Binding a haloarchaeal carbon-nitrogen hydrolase with a nanobody

The target is a nitrilase-related carbon-nitrogen hydrolase from Halobacteria, possibly a single domain of it: MRMRQVATCQFEPAVGDTDSNIASIEKFARDLPDAVEFTVFPELCVTGYDLDIVQTQQFSIPGSMTERLSEVAHATETDLVVGLPEADGDSVYNSLVYISKSGVEATYRKQKLWGDEADQFDAGTTPVTVETSIGTLDYCCVTT

The starting nanobody, numbered sequentially along its chain, is: EVQLVESGGGLVQAGGSLRLSCVASGITVEESALAWYRQPPGNERDWVATIRENMLMYADSVKGRFTVSRDNAKNTLYLQMNSLEPEDTATYYCWDNDNKIWGQGTLVTVSS

A model of the two together, with the target as the first chain:
């Protein structure tokens, strides 16, 4: 029996170029073996970490961006945990989204904001726990 | 012809460190997706880490303890292993994901 694994990815997103970032996520997920059940990507990796860019690039969850990411999850046969700026009404959150080929499974909104983040984002208030194929994922532990 | 040759394995006490090397020929490590796998005694080969371009991916079990890197001038892939535990005992293999080629492996034994 092959051990099921979780991958953590470190890469430098292209600031403001969401198409390039999604292509990178897909390319990197394709490099991983079938035993990797899901891959954790960096905070705000869809846009890059730039608080000025976040003001102009925000995404509804669910929405067209999470649909694109679900297609990547389908194509690569792995679940994705992806950081992106979330718009919900007038609020903007620094969110991590667990995405499968079936769509959005869970969303975590960063609760502890630092420095200039508090000027750009609203704080999340709900802890999130997700059941995965390899056990329970506590999202507060993933955001480091 | 693609060839990968691992070295640097050995016996180490728990808490110790080792650096593994994988010298590549027939490919350019800078342009390749290269990975480390390990096979514990009596078990299947498990993925450890992958590097492509400036992207690093780690299995959760080794995150924070292991670092993958490369030296493009020496066409060599490295695995720096810190805070070793007996559970890290395995034969470690270099893998070329693009050409589907394995190295011959190097044995790491972590004693308690």
């Amino acid at each position: 029996m092959r051990m099921r694994q979780v991958a953590t990815c470190q890469f430098e997103p292209a600031v403001g170029d969401t198409d390039s970032n999604i292509a990178s996520i897909e390319k990197f997920a394709r490099d991983l073996p079938d035993a990797v059940e899901f891959t954790v990507f960096p905070e705000l990796c869809v846009t890059g970490y730039d608080l000025d860019i976040v003001q102009t690039q925000q995404f509804s969850i669910p929405g067209s961006m999470t649909e694109r990411l679900s297609e990547v999850a389908h194509a690569t046969e792995t679940d994705l945990v992806v950081g992106l700026p979330e718009a919900d009404g007038d609020s903007v959150y620094n969110s991590l989204v667990y995405i499968s080929k079936s769509g959005v499974e869970a969303t975590y909104r960063k609760q502890k904001l630092w420095g200039d983040e508090a000027d750009q984002f609203d704080a999340g208030t709900t802890p999130v726990t997700v059941e995965t194929s390899i056990g329970t994922l506590d999202y507060c532990c993933v955001t480091t | 012809e693609v060839q990968l040759v691992e070295s640097g394995g050995g016996l180490v006490q728990a808490g110790g460190s080792l650096r593994l090397s994988c010298v590549a020929s027939g490919i350019t490590v800078e342009e390749s997706a290269l990975a480390w796998y390990r096979q514990p005694p009596g078990n299947e080969r498990d993925w450890v880490a992958t590097i492509r371009e400036n992207m690093l991916m780690y299995a959760d079990s080794v995150k924070g303890r292991f670092t993958v890197s490369r030296d493009n001038a020496k066409n060599t892939l490295y695995l720096q292993m810190n805070s070793l535990e007996p559970e890290d005992t395995a034969t470690y293999y270099c893998w070329d994901n693009d050409n589907k080629i394995w190295g011959q492996g190097t044995l790491v034994t972590v004693s308690s």

All structures and binding outcomes here are computed, and none rests on an experiment.

What does L56R, in the nanobody's CDR2, do to the starting design? Predicted affinity increases, so the mutation is carried forward. Leucine and arginine make the same backbone-to-backbone hydrogen bond with Q10 on a target strand. The gains appear nearby, where the binder's R52 now rests against target F28 and its N54 hydrogen-bonds to the backbone of target E12. This suggests that arginine helps indirectly, by changing how the loop sits.

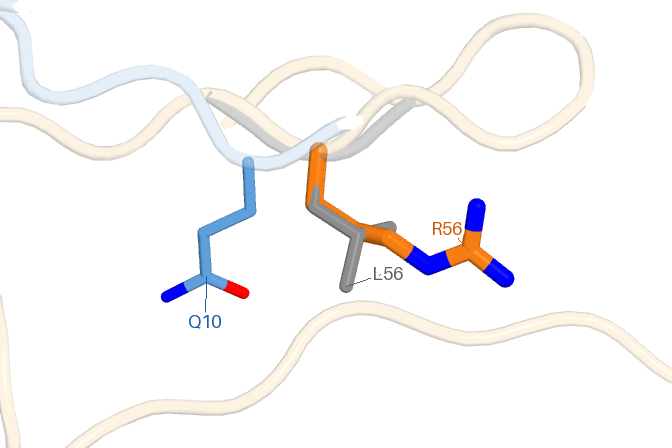
L56R beside target Q10, with the old side chain in gray, the new one in orange and target residues in blue. Dashes in these pictures mark polar contacts in a single prediction; the description keeps to bonds found in a majority of the models.

How do the CDR2 mutations E53D and R56L fare together? The candidate ranks lower than the best design so far. Aspartate keeps glutamate's charge but is shorter, and the salt bridge to K27 on the target helix dwindles to a faint contact. Leucine keeps the backbone bond to target Q10 but undoes the earlier gain, so either mutation could contribute.

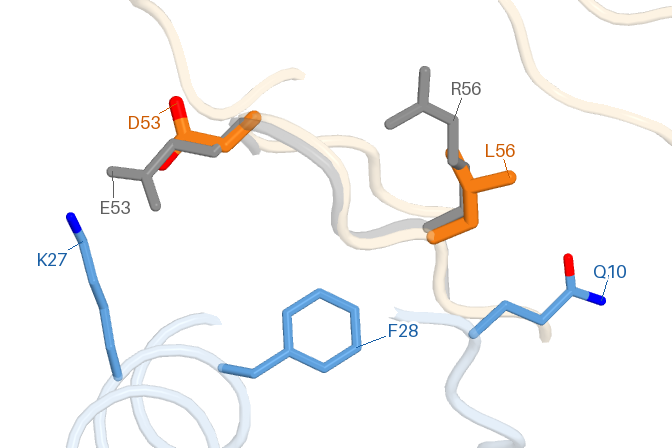
E53D and R56L with target Q10, K27 and F28.

What follows from T50N in CDR2 with N97V in CDR3? The calculation favors the pair, and both are kept. The old residues only graze D31 on the target helix. Now N50 hydrogen-bonds to its backbone, a natural role for an amide, while V97 packs against it. Either contact could underlie the gain.

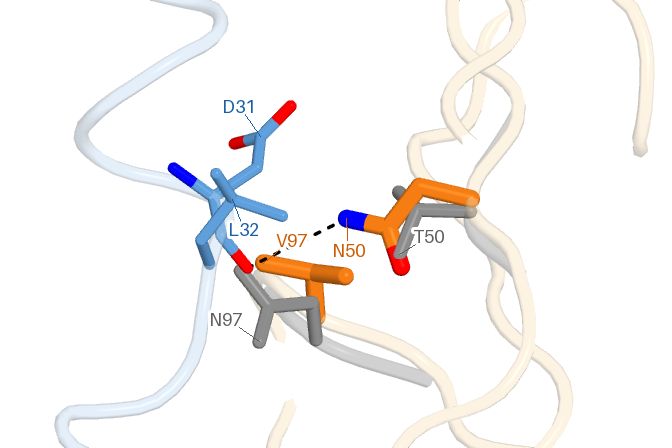
T50N and N97V with target D31 and L32.

Does T28S, in CDR1, affect the ranking? It stays about the same, and T28 remains. Neither residue makes steady contact with the target, so removing a methyl group here probably has little to disturb.

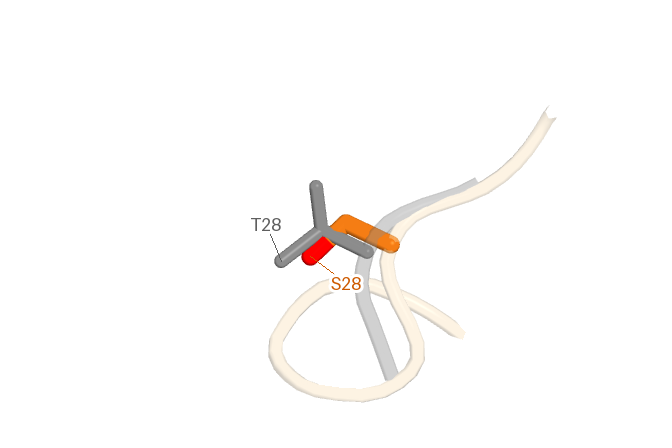
T28S, with no target residue close enough to be drawn.

What happens with N54L in CDR2? Predicted affinity decreases sharply. Asparagine lies against E12 in a target loop and hydrogen-bonds to its backbone. Leucine's side chain cannot form that bond and only brushes target Q10. The binder's M55 gains contact with target C9, but this apparently cannot replace the polar anchor.

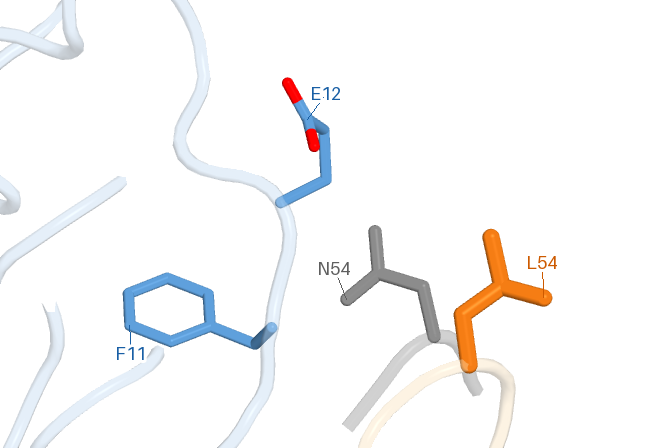
N54L with target F11 and E12.

How does a candidate with N54I and Y58S, both in CDR2, compare? It ranks far lower, and no reliable binding arrangement emerges. Isoleucine lacks the amide suited to target E12, while serine lacks the ring that lies on target Q10. Without a trustworthy model, the new contacts are unknown, and the loss cannot be assigned to one mutation.

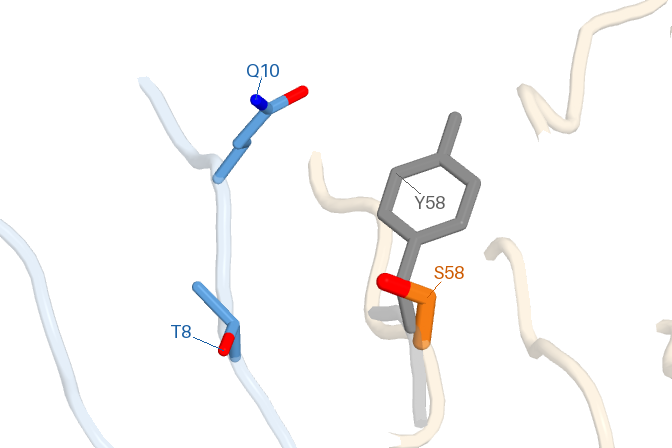
Y58S with target T8 and Q10.

What is the effect of R56T in CDR2 plus V97L in CDR3? The pair is strongly disfavored by the calculation. Yet T56 keeps the backbone bond to target Q10, and L97 still packs on target D31. The binder's D98 even loses its close approach to D31, which should ease repulsion. The contacts do not explain this drop.

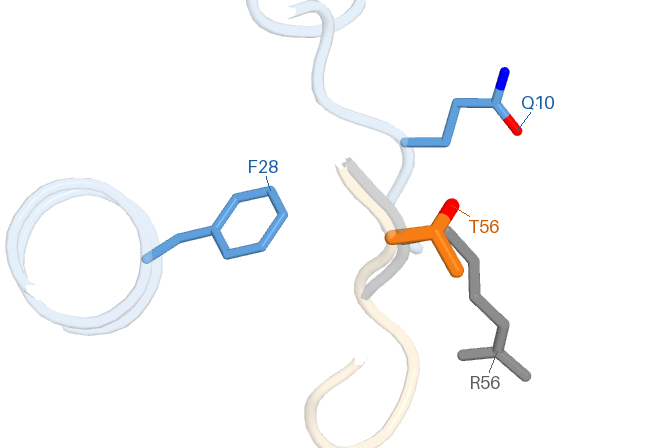
R56T with target Q10 and F28.

What does Y58F do in CDR2? Predicted affinity is essentially unchanged, and tyrosine stays. Phenylalanine preserves the backbone-to-backbone hydrogen bond with T8 on the target strand but gives up the packing on Q10. That contact and the tyrosine hydroxyl both seem dispensable.

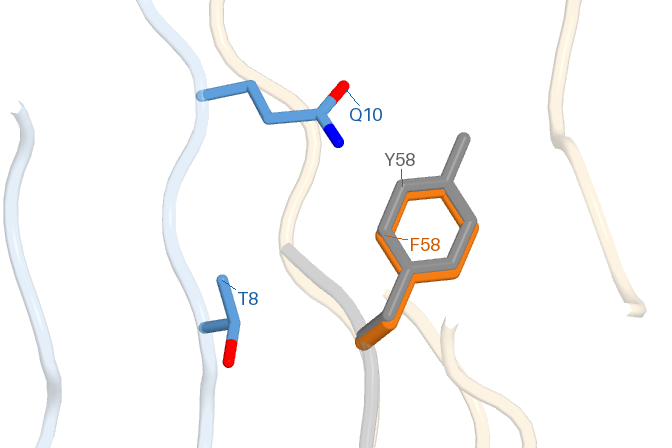
Y58F with target T8 and Q10.

Where does the CDR2 mutation N54Y place the design? It ranks well below the best design so far. Tyrosine leans on target F11, and the binder's M55 reaches target C9, but the hydrogen bond and packing with target E12 disappear. As with leucine, the site appears to prefer a small polar side chain to hydrophobic bulk.

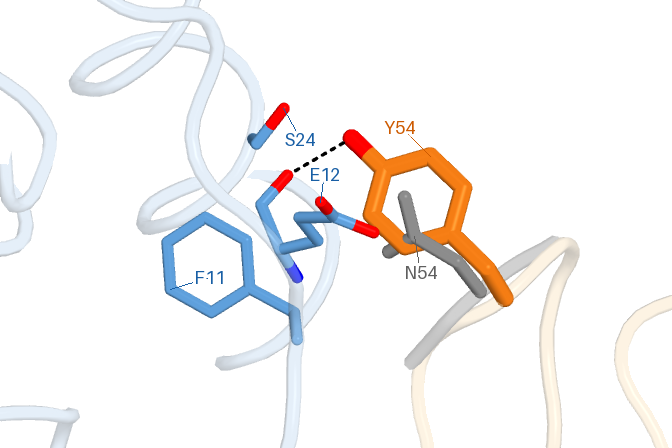
N54Y with target F11, E12 and S24.

How does the model respond to R52G in CDR2? Predicted affinity decreases. Arginine stretches along K27 and F28 of the target helix and forms a salt bridge with D31, whereas glycine makes no lasting contact. The binder's E53 also loses its bridge to K27, and N54 trades packing on target E12 for a backbone-to-backbone bond. Arginine's length and charge probably help hold the loop against the helix.

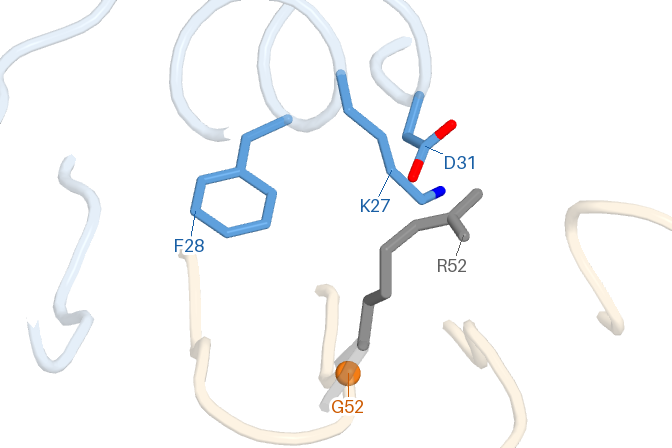
R52G with target K27, F28 and D31.

What results from combining R52S and N54Y in CDR2? The calculation heavily disfavors this candidate and finds no dependable placement for it. Serine lacks the charge and reach to pair with target D31, and tyrosine replaces the asparagine that holds target E12. N54Y alone already causes a large drop, so serine's share is unknown.

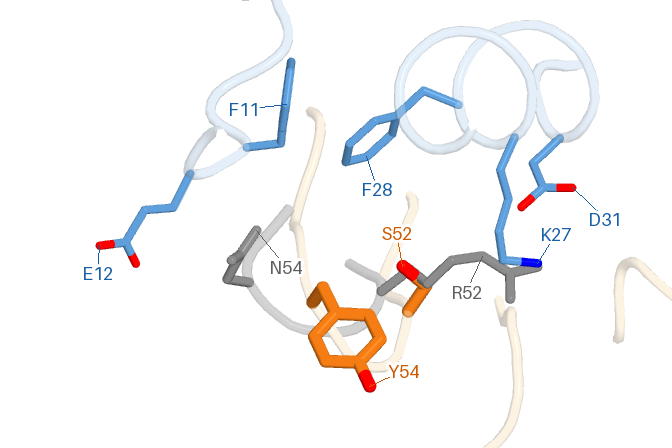
R52S and N54Y with target F11, E12, K27, F28 and D31.

What about M57G, also in CDR2? The candidate ranks higher and becomes the best design so far. Methionine packs against target C9, F28 and L32, while glycine only skims T8, C9 and F28. Its neighbors rearrange: the binder's N50 settles on F28 and M55 gains target S24. Meanwhile N50 loses its bond to target D31, R52 its contact with F28, and N54 its packing on E12, though that hydrogen bond survives. Removing bulk may let the loop seat better, but the mixed contact changes leave this uncertain.

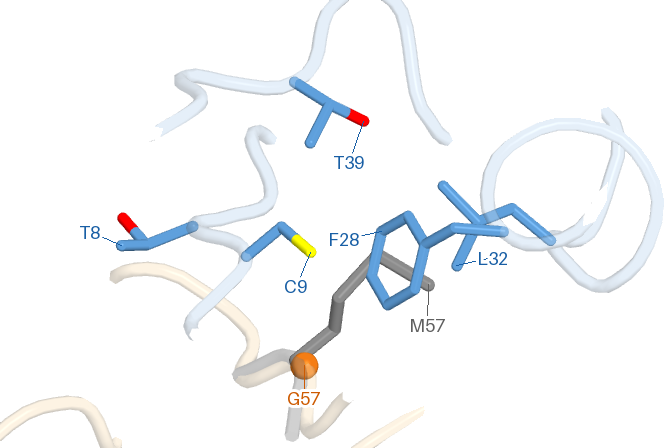
M57G with target T8, C9, F28 and L32.

How does A33R in CDR1 fare? Predicted affinity decreases. Alanine makes only slight contact with target D31, whereas arginine forms a salt bridge with it, and the binder's D98 no longer sits near that like charge. However, the binder's N50 comes off target F28 and V97 off D31. The larger side chain may crowd this region at a cost the new bridge cannot repay.

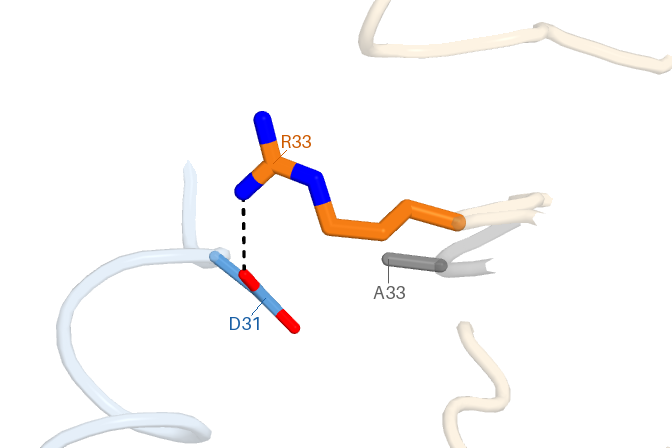
A33R with target D31.

What do N50Y and G57S do together in CDR2? They rank much lower. Where asparagine packs only on target F28, tyrosine also covers D31 and L32 and hydrogen-bonds to D31. Serine, like glycine, touches the target only lightly. Elsewhere, the binder's N54 loses its bond to target E12 and Y58 its packing on Q10. Added bulk may displace the loop, though the two mutations cannot be separated.

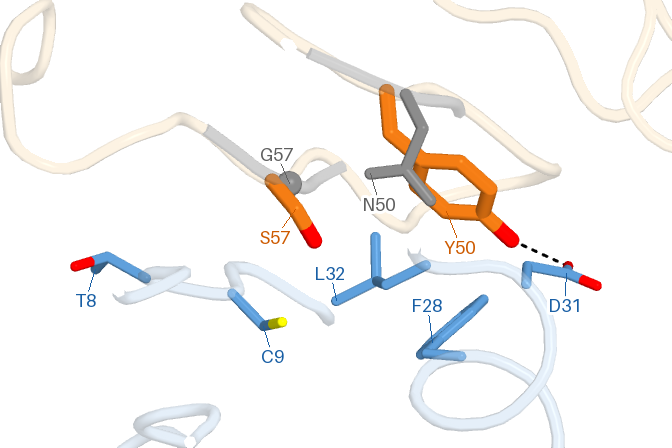
N50Y and G57S with target T8, C9, F28, D31 and L32.

What is the outcome of A33M in CDR1? Predicted affinity decreases steeply. Methionine turns alanine's glancing contact with target D31 into packing, and the binder's D98 is again no longer close to D31. These changes do not account for so large a loss, but with both arginine and methionine disfavored, the position probably suits a small residue.

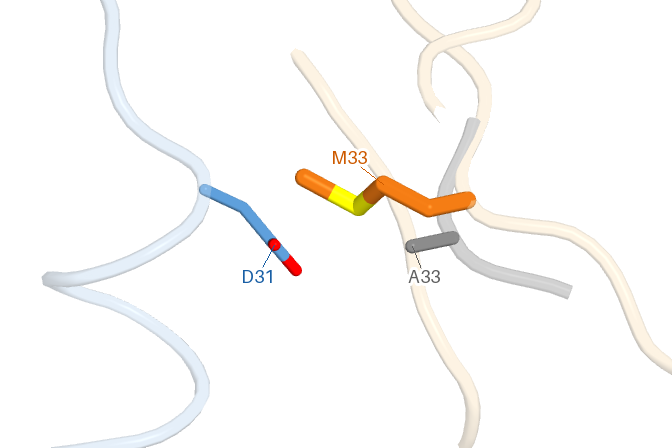
A33M with target D31.

How does the CDR2 pair R52K and M55W compare? It is strongly disfavored, with no credible bound structure predicted. Lysine retains a positive charge but lacks the broad guanidinium group with which arginine meets target D31. Tryptophan is larger and stiffer than the methionine nestled among target F11, S24 and F28. Either change might spoil the fit.

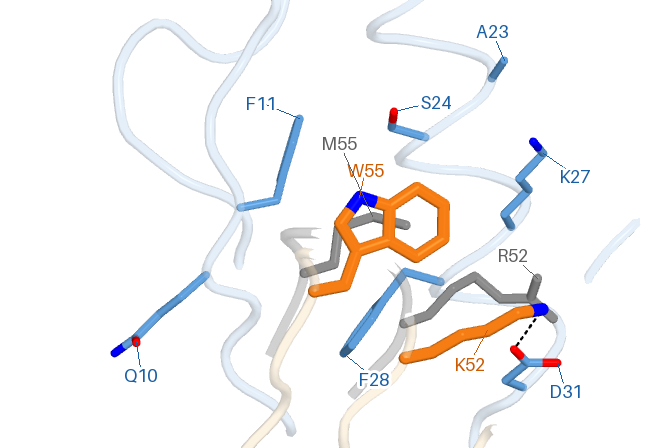
R52K and M55W with target F11, S24, K27, F28 and D31.

What happens with M55H and R56H in CDR2? The candidate ranks far lower and is not kept. H55 still packs on target F11 and S24 and adds a hydrogen bond to S24, but loses F28. H56 retains the backbone bond to target Q10. The binder also loses the contacts of N50 with F28, E53 with K27 and N54 with the E12 backbone. The pair seems to unsettle much of the loop, though neither histidine can be singled out.

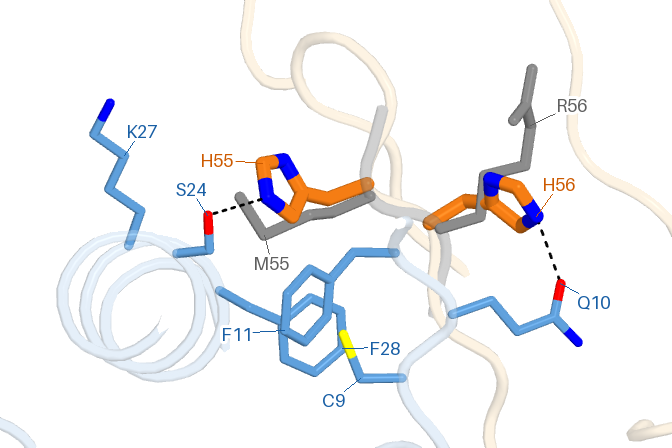
M55H and R56H with target Q10, F11, S24, K27 and F28.

The best design overall carries T50N, L56R, M57G and N97V. It ranks far above the start and has a confidently predicted interface: EVQLVESGGGLVQAGGSLRLSCVASGITVEESALAWYRQPPGNERDWVANIRENMRGYADSVKGRFTVSRDNAKNTLYLQMNSLEPEDTATYYCWDVDNKIWGQGTLVTVSS

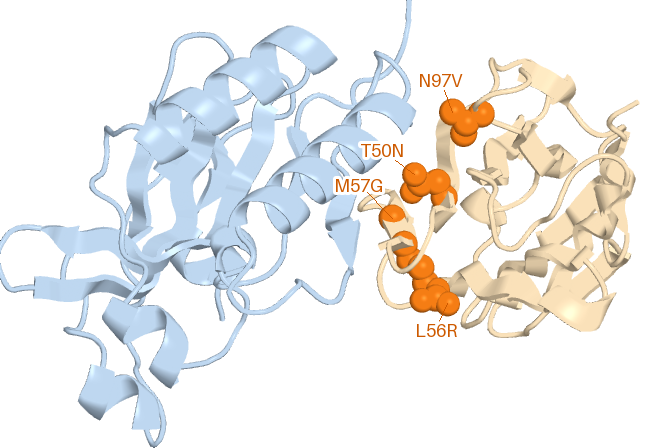
The final complex, with the target in pale blue, the binder in pale orange and side chains that differ from the start as orange spheres.

The predictions favor a binder whose CDR2 lies along the target strand and against the neighboring helix. Binder R56, Y58 and D60 pair through their backbones with target Q10, T8 and V6. Arginine is preferred to leucine at 56, and either tyrosine or phenylalanine serves at 58. In the framework, which no candidate varies, W47 covers target Q5, A7, L32, P33 and V36, Y37 rests on P33, and E44 forms a salt bridge with R2.

At the helix, the calculation favors long, complementary charges, with binder R52 meeting target D31 and E53 meeting K27. It favors the small amide of N54 for the backbone of target E12, and retains flexible, hydrophobic M55 among target F11, S24 and F28. N50 and V97, supported only as a pair, pack on target F28 and D31, while glycine is preferred to methionine at binder position 57.

The predictions argue against hydrophobic or aromatic replacements for the binder's N54, removing the R52 side chain, and long side chains at 33. Rings at 50 or 55 also warrant caution, though they appear only alongside other mutations. In these models, an added contact is seldom worth disturbing those that already hold CDR2 in place.